Designing a nanobody against a Flavobacteriales arsenate reductase

A protein surface that mixes acidic, basic and hydrocarbon side chains poses an awkward chemical problem. A binder gains by shielding nonpolar atoms from water, but every polar group it covers loses its hydration and needs a replacement partner. The site considered here, a stretch of helices and loops on arsenate reductase from Flavobacteriales, is such a surface. Nothing below is measured: the structures are computed, and each effect on binding is a judgment drawn from how the modelled interface is rated.

The target, which may be one domain of the enzyme, has this sequence: MVNTVFYIKTCDTSRKIIKDFGLIHGFNLREVKSKQITEGELEELAQMAGSFEALFSRRSRAFTQKNLKGQKLTESQLKALILEEYTFLKRPVVVHNNQIFIGSSSKEKEKLSAALKA

The starting binder is a nanobody of 126 residues: QVQLQESGGGLVMTGGSLRLSCAVSGRSLSSYSMAWFRQAPGKEREFVSGMGESGLLTYSADSVKDRFTISRDKTKNTVYLQMNSLKPEDTAVYYCAATKSAYRSELYKPEEYDYWGQGTQVTVSS

A model of the two together, with the target as the first chain:
């Protein structure tokens, strides 16, 4: 996968990371609301992340509204849910030199900063 | 390929309930997004309710979302439409449809569905 940022245009957190880390340059900016993530893209991300669970957001309004709390979801179900509903993908997802960085925690941002300097 | 066969239609009084079934053969229903559409005489086929491939996400037209519930039984390879509080405007031929598409924004569109049943008539009298 080329260097890519998976994000939603209306997500302030993702936009701030793109700006703060200068990701507009040298990255493919992949907006997933207007063009949903493909199965191939998602499988590559999961291979880098180690699981679909690592990519799955339980904070989505859809997660609460569909009463998914308390259900044990298999990897296959998590994959299907992300493909069906874009808000289940954690954001942003940054791919740099086949390394993956997921979300906006301080620890993850530190890892991304270090990777960009190497 | 997949084949779809609806059943459970009929005549029902206003305020009544009816349960439609869509038997899926040839392939597992778990490989498809499934939907119910309906067509009244002289009208275009319209989306009623749908279910994503996972079986965990469902969608309904605003006109039916509080009255109709889509579900499935993987053991019987069958999709259901539970219709409650039926009204005369619910009178139509109801069709079951299937597609491999996962794109939620397109699942309201009949042209996104590759496989269709022959339909079952629902008639709601006053």
């Amino acid at each position: 996968m080329v260097n890519t940022v998976f994000y939603i245009k209306t997500c302030d957190t993702s936009r701030k990371i793109i700006k703060d880390f200068g990701l507009i340059h040298g990255f493919n900016l992949r907006e997933v609301k207007s063009k949903q993530i493909t199965e191939g893209e998602l499988e590559e991300l999961a291979q880098m992340a180690g699981s679909f669970e690592a990519l799955f957001s339980r904070r989505s309004r859809a997660f609460t509204q569909k009463n998914l709390k308390g259900q044990k979801l298999t990897e296959s179900q998590l994959k299907a849910l992300i493909l069906e509903e874009y808000t289940f993908l954690k954001r942003p997802v940054v791919v740099h030199n086949n390394q993956i960085f997921i979300g906006s925690s301080s620890k993850e941002k530190e890892k991304l900063s270090a990777a960009l300097k190497a | 390929q997949v084949q779809l066969q609806e059943s459970g239609g009929g005549l029902v009084m206003t305020g009544g309930s009816l349960r439609l079934s869509c038997a899926v053969s040839g392939r597992s229903l778990s490989s498809y997004s499934m939907a119910w559409f309906r067509q009244a005489p002289g009208k275009e086929r319209e989306f009623v309710s749908g279910m994503g491939e996972s079986g965990l996400l469902t969608y309904s037209a605003d006109s039916v979302k509080d009255r109709f519930t889509i579900s499935r039984d993987k053991t019987k390879n069958t999709v259901y439409l539970q219709m409650n509080s039926l009204k005369p405007e619910d009178t139509a031929v109801y069709y079951c449809a299937a597609t491999k598409s996962a794109y939620r924004s397109e699942l309201y569109k009949p042209e996104e569905y590759d496989y269709w049943g022959q339909g079952t008539q629902v008639t709601v009298s006053s």

Residues are numbered sequentially along each chain, without an antibody numbering scheme, and the mutations fall in the binder loops CDR2 and CDR3. Each trial mutates the best design so far, called the reference, and is compared with it. The first reference is the starting nanobody, which the calculation cannot place reliably on the target.

Trial 1. With leucine in place of Tyr103 in CDR3, the binder underperforms in silico. The mutation exchanges an aromatic ring and its hydroxyl for a smaller, branched hydrocarbon. Neither version has a dependable binding geometry, so the loss cannot be traced to a particular contact. Tyrosine stays.

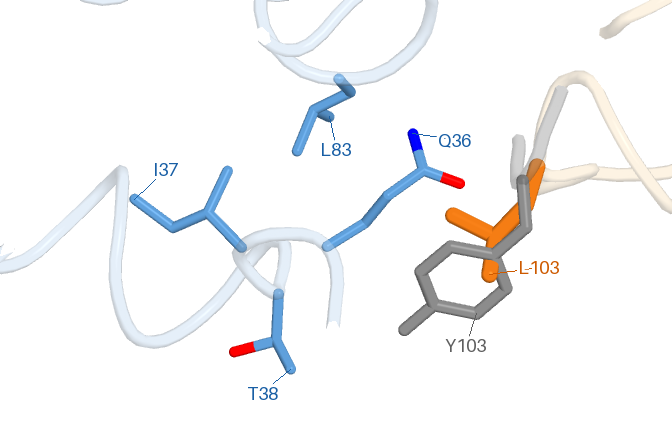
Leucine in place of binder Tyr103, with the old side chain in gray, the new one in orange, and target residues Gln36, Ile37, Thr38 and Leu83 in blue. In every panel, a dashed line is a polar contact in that particular model; the text counts only contacts that most of the models share.

Trial 2. Glutamine in place of Leu57 in CDR2 gives lower predicted affinity. An amide is more costly to remove from water than a hydrocarbon, which could matter if this position is buried. The complex is uncertain before and after, however, so that remains a conjecture, and leucine is kept.

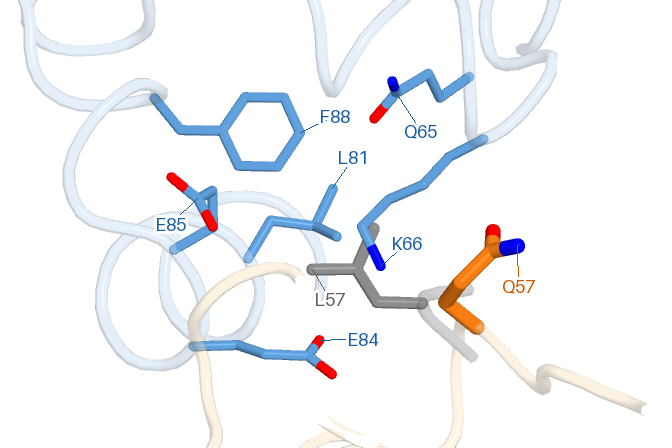
Glutamine in place of binder Leu57, shown with target Lys66, Leu81, Glu84 and Phe88.

Trial 3. Asparagine in place of the neighboring Leu56 is disfavored by the calculation. The two side chains have similar shapes, so this is chiefly a change in polarity. The binder still has no settled position from which to read contacts, and the reference is unchanged.

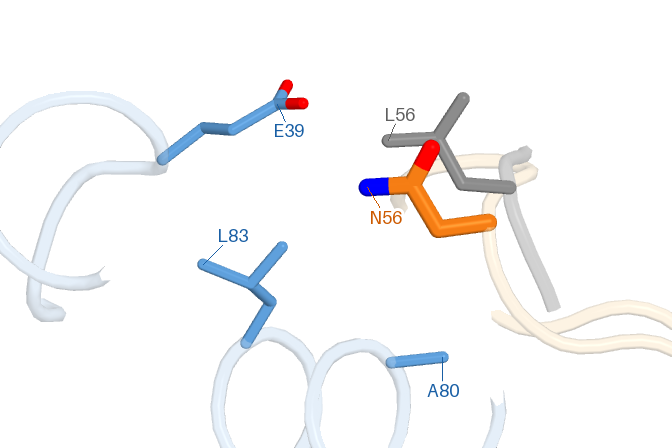
Asparagine in place of binder Leu56, with the old binder laid onto the new pose near target Glu39, Ala80 and Leu83.

Trial 4. Putting asparagine in place of Ser105 in CDR3 makes a poorer predicted binder. Asparagine is somewhat larger and offers more hydrogen-bonding groups, but the models are too uncertain to show whether it finds a partner. Serine remains.

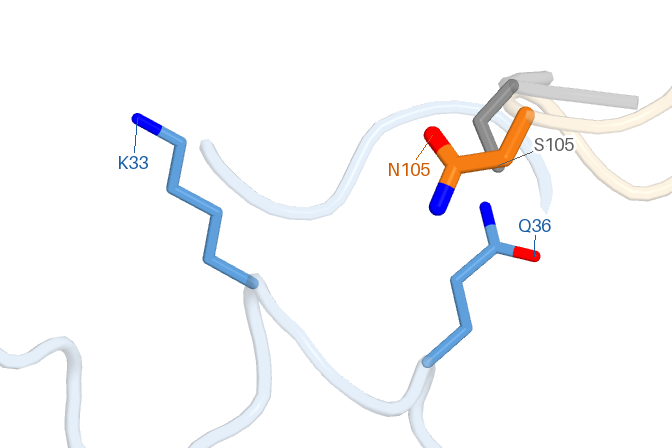
Asparagine in place of binder Ser105, shown with target Lys33 and Gln36.

Trial 5. Lysine in place of Ser54 in CDR2 lowers predicted affinity. A small hydroxyl side chain becomes a long, positively charged one. The docking stays unresolved and offers no structural explanation, and the mutation is dropped.

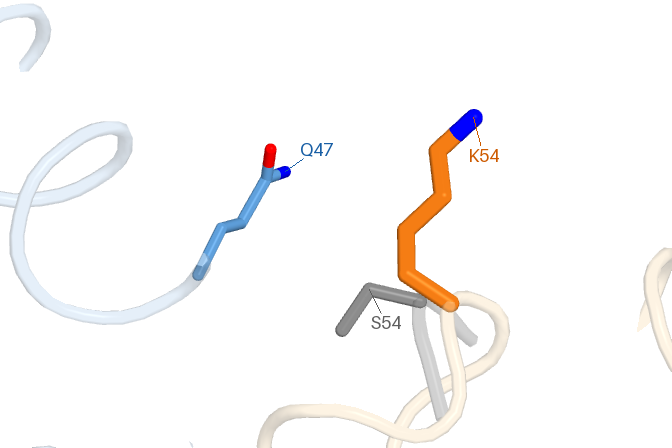
Lysine in place of binder Ser54, with the old binder laid onto the new pose near target Gln47.

Trial 6. The variant with valine in place of Leu56 underperforms in silico. Valine preserves hydrocarbon character but is shorter and branches closer to the backbone. Being nonpolar may therefore be insufficient here, although without a trustworthy complex the inference is weak. Leucine stays.

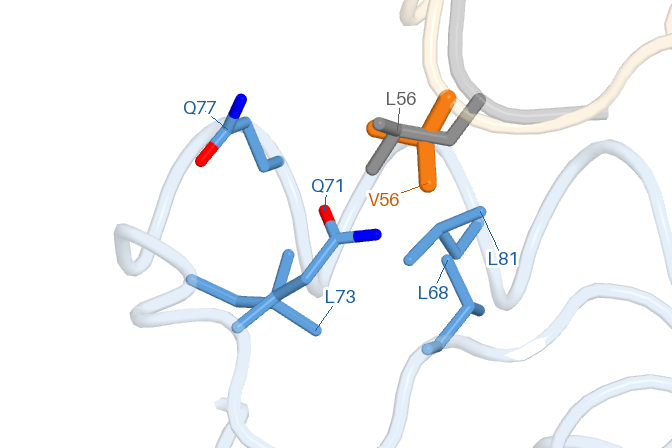
Valine in place of binder Leu56, shown with target Leu68, Gln71, Leu73, Gln77 and Leu81.

Trial 7. Aspartate in place of Ser54 is disfavored by the calculation. Both signs of charge have now fared worse than serine, which may reflect a preference for a small, neutral residue. Again there are no reliable contacts to check, and the starting nanobody remains the reference.

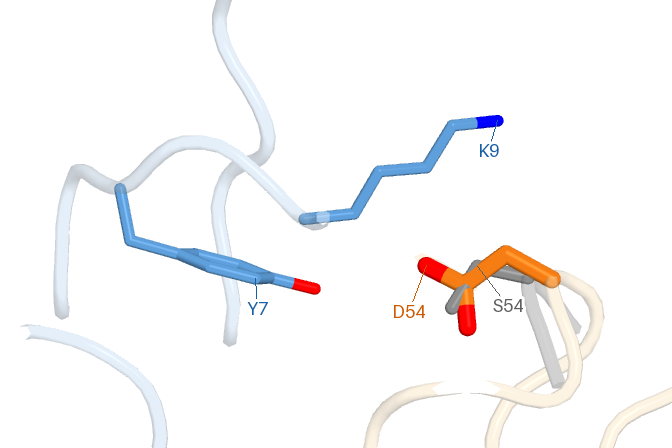
Aspartate in place of binder Ser54, with the old binder laid onto the new pose near target Tyr7 and Lys9.

Trial 8. With arginine in place of Glu53 in CDR2, predicted affinity is far higher. The binder now takes up a defined position, in which Arg53 only grazes the target's Glu39, Ala80, Leu83 and Glu84. Such light contact hardly explains so large a gain. A plausible reading is electrostatic: a glutamate here would be repelled by the two target carboxylates, whereas arginine is attracted to them. The trial cannot separate the benefit of removing the negative charge from that of adding the positive one. This variant becomes the reference.

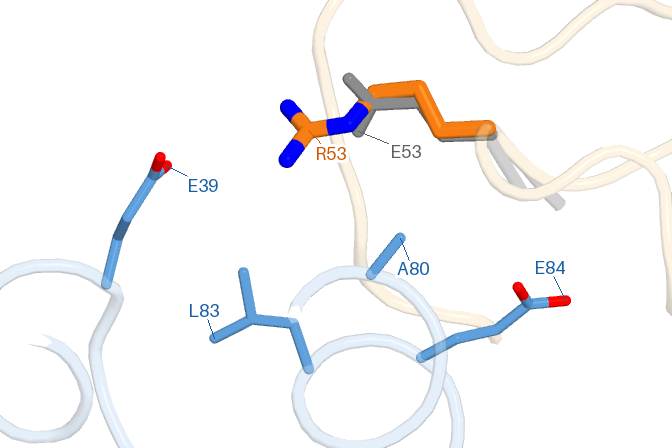
Arginine in place of binder Glu53, shown with target Glu39, Ala80, Leu83 and Glu84.

Trial 9. Lysine in place of Leu57 makes a much poorer predicted binder. In the reference, Leu57 rests against the target's Lys66, Leu81 and Glu84, whose side chains all offer some hydrocarbon surface. With lysine, the binder can no longer be placed with confidence. Since glutamine also fared worse, the shared cause is probably the loss of a nonpolar side chain, and repulsion from Lys66 may add to it. Leu57 is retained.

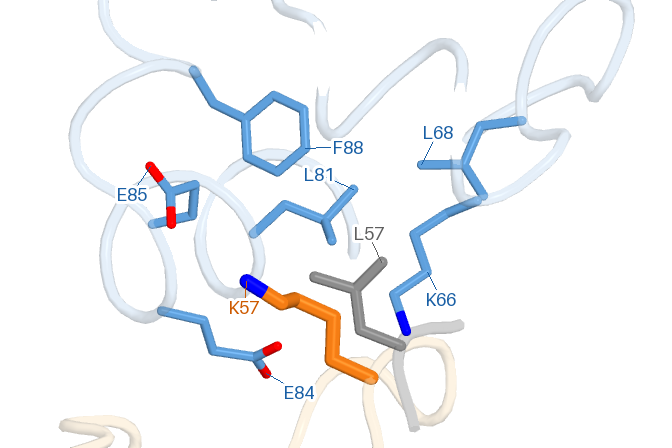
Lysine in place of binder Leu57, shown with target Lys66, Leu81, Glu84, Glu85 and Phe88.

Trial 10. Arginine in place of Ser105 outperforms the reference in silico. Serine only brushes the target's Gln36, whereas arginine lies against it and forms a hydrogen bond to the backbone of target Lys33. The gain comes despite the loss of a hydrogen bond between the backbone of binder Thr58 and target Lys66. Reach seems to matter, which would fit the result with the shorter asparagine, though that was tried in the starting design. Note that a positive side chain can engage a lysine residue through its main chain. Arg105 joins Arg53 in the new reference.

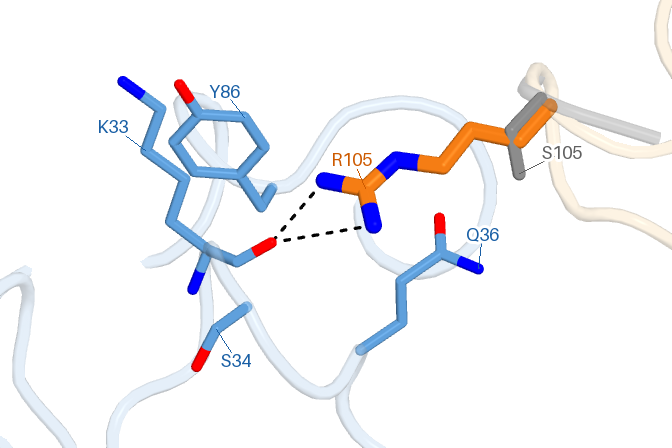
Arginine in place of binder Ser105, shown with target Lys33, Ser34, Gln36 and Tyr86.

Trial 11. Leucine in place of Tyr103, now in the background of both arginines, gives far lower predicted affinity. Tyrosine lies against the target's Gln36 and Leu83 and hydrogen bonds to the backbone of Ile37, while leucine keeps only the Gln36 contact. The binder also shifts around target Glu84: Tyr59 loses its hydrogen bond and packing there, while the Arg53 backbone and both the backbone and side chain of Ser54 gain hydrogen bonds to it. These evidently do not compensate. Tyrosine probably suits this position because it combines a broad nonpolar face with a polar tip, and it stays.

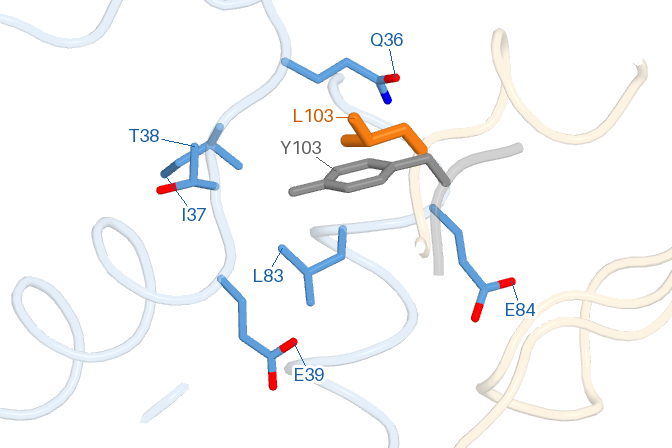
Leucine in place of binder Tyr103, shown with target Gln36, Ile37, Thr38, Glu39, Leu83 and Glu84.

Trial 12. The calculation disfavors glutamine in place of Arg104 in CDR3. Both residues lie against target Glu84 and make a main-chain to main-chain hydrogen bond with it. Arginine also forms a salt bridge with target Glu85, which glutamine replaces with packing and an ordinary hydrogen bond. The rearrangement around Glu84 seen in trial 11 recurs, and binder Tyr103 loses its bond to the target's Ile37 backbone. The missing charge pair is a likely cause, although these other shifts may contribute. Arg104 is kept.

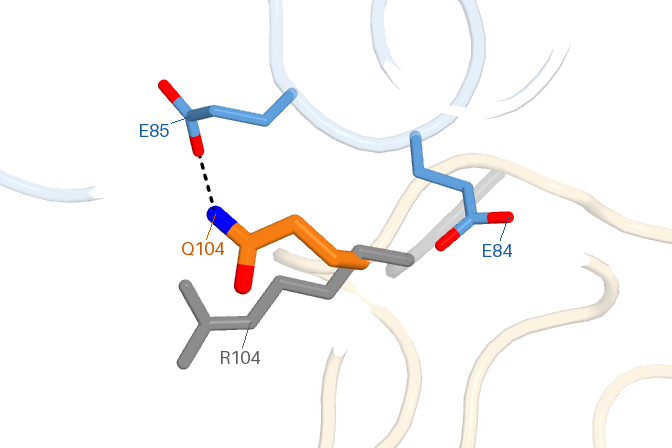
Glutamine in place of binder Arg104, shown with target Glu84 and Glu85.

Trial 13. With aspartate in place of Leu56, the binder underperforms badly in silico. Leucine nestles against the target's Leu68, Gln77 and Leu81, and with aspartate the defined binding geometry disappears. A carboxylate pressed against this largely nonpolar patch would presumably shed water without gaining a countercharge. The reference stands.

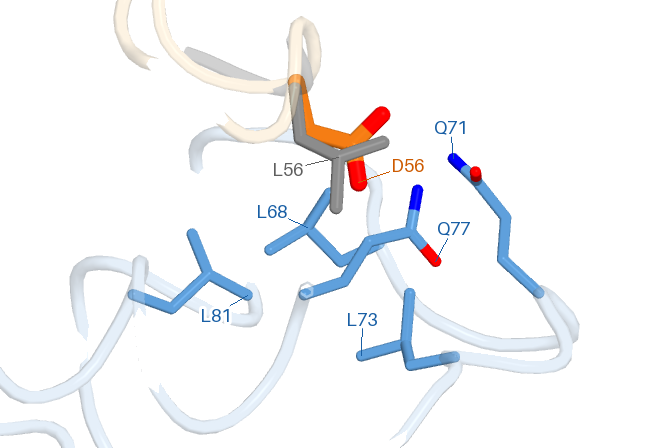
Aspartate in place of binder Leu56, with the variant laid onto the earlier design's pose near target Leu68, Gln71, Leu73, Gln77 and Leu81.

Trial 14. Leucine in place of Gly52 in CDR2 yields a better predicted binder. Glycine makes only glancing contact with target Glu84, whereas leucine presses against it. Binder Ser54 gains backbone and side-chain hydrogen bonds to Glu84, and the Thr58 backbone regains its bond to target Lys66. In exchange, the binder gives up a salt bridge that Arg53 makes with Glu39 in the reference, along with the packing of Ser54 against Leu81 and of Leu57 against Glu84. Leucine may fill a gap and steady the loop. The Ser54 bonds alone are an unlikely explanation, since they also appear in the disfavored variants of trials 11 and 12. This design becomes the reference.

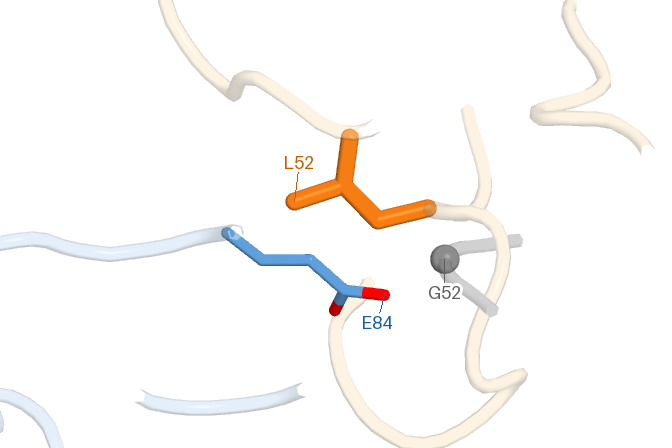
Leucine in place of binder Gly52, shown with target Glu84.

Trial 15. Tryptophan in place of Leu56 sharply lowers predicted affinity. In the reference, leucine contacts the target's Gln77 and Leu81. Tryptophan keeps these and extends to Leu68, Gln71 and Leu73, so the contacts do not account for the loss. Its rigid bulk may fit the patch poorly. With asparagine, valine and aspartate also disfavored, the position appears to select for shape as well as nonpolar character. Leucine stays.

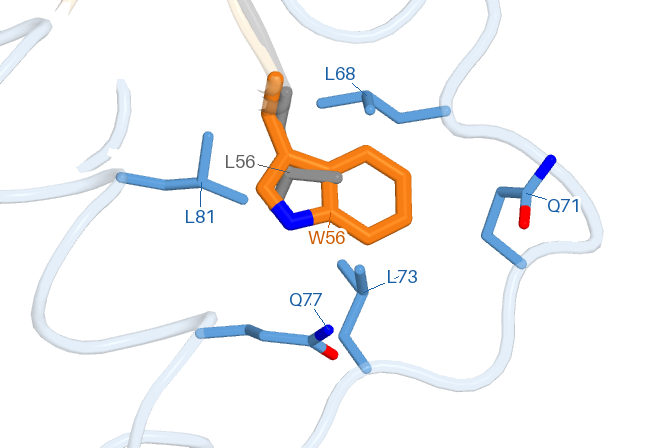
Tryptophan in place of binder Leu56, shown with target Leu68, Gln71, Leu73, Gln77 and Leu81.

The best design overall comes from trial 14 and carries leucine in place of Gly52, arginine in place of Glu53 and arginine in place of Ser105. It is a far better predicted binder than the starting nanobody, although its modelled interface warrants only moderate confidence.

Its sequence is: QVQLQESGGGLVMTGGSLRLSCAVSGRSLSSYSMAWFRQAPGKEREFVSGMLRSGLLTYSADSVKDRFTISRDKTKNTVYLQMNSLKPEDTAVYYCAATKSAYRRELYKPEEYDYWGQGTQVTVSS

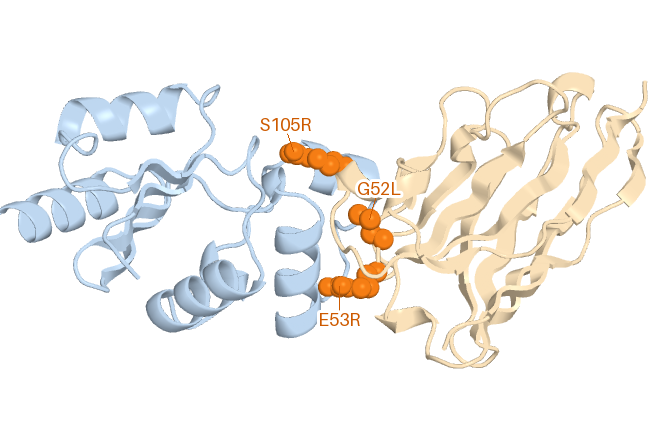
The final complex, with the target in pale blue, the binder in pale orange, and the side chains that differ from the start as orange spheres.

For this target, the predictions favor a binder that surrounds Glu84 and engages the surfaces on either side. In CDR2, Leu52 lies against Glu84 and the small, neutral Ser54 hydrogen bonds to it. Leucines at 56 and 57 cover the target's Leu81, the first also reaching Gln77 and the second Lys66 and Phe88, while the Thr58 backbone and Tyr59 also meet Lys66. Position 53 favors arginine over glutamate, probably because of the acidic surroundings, even though it is not a principal contact in the final model.

In CDR3, the predictions favor tyrosine at 103 to span the target's Gln36 and Leu83 and bond to the Ile37 backbone, a positive side chain at 104 to pair with Glu85, and a long hydrogen-bond donor at 105 to reach the Lys33 backbone. They argue against negative charge at 53, either charge at 54 (tested only in the poorly placed starting design), polar or charged residues at 56 and 57, a smaller or much bulkier side chain at 56, and giving up the tyrosine at 103 or the charge at 104.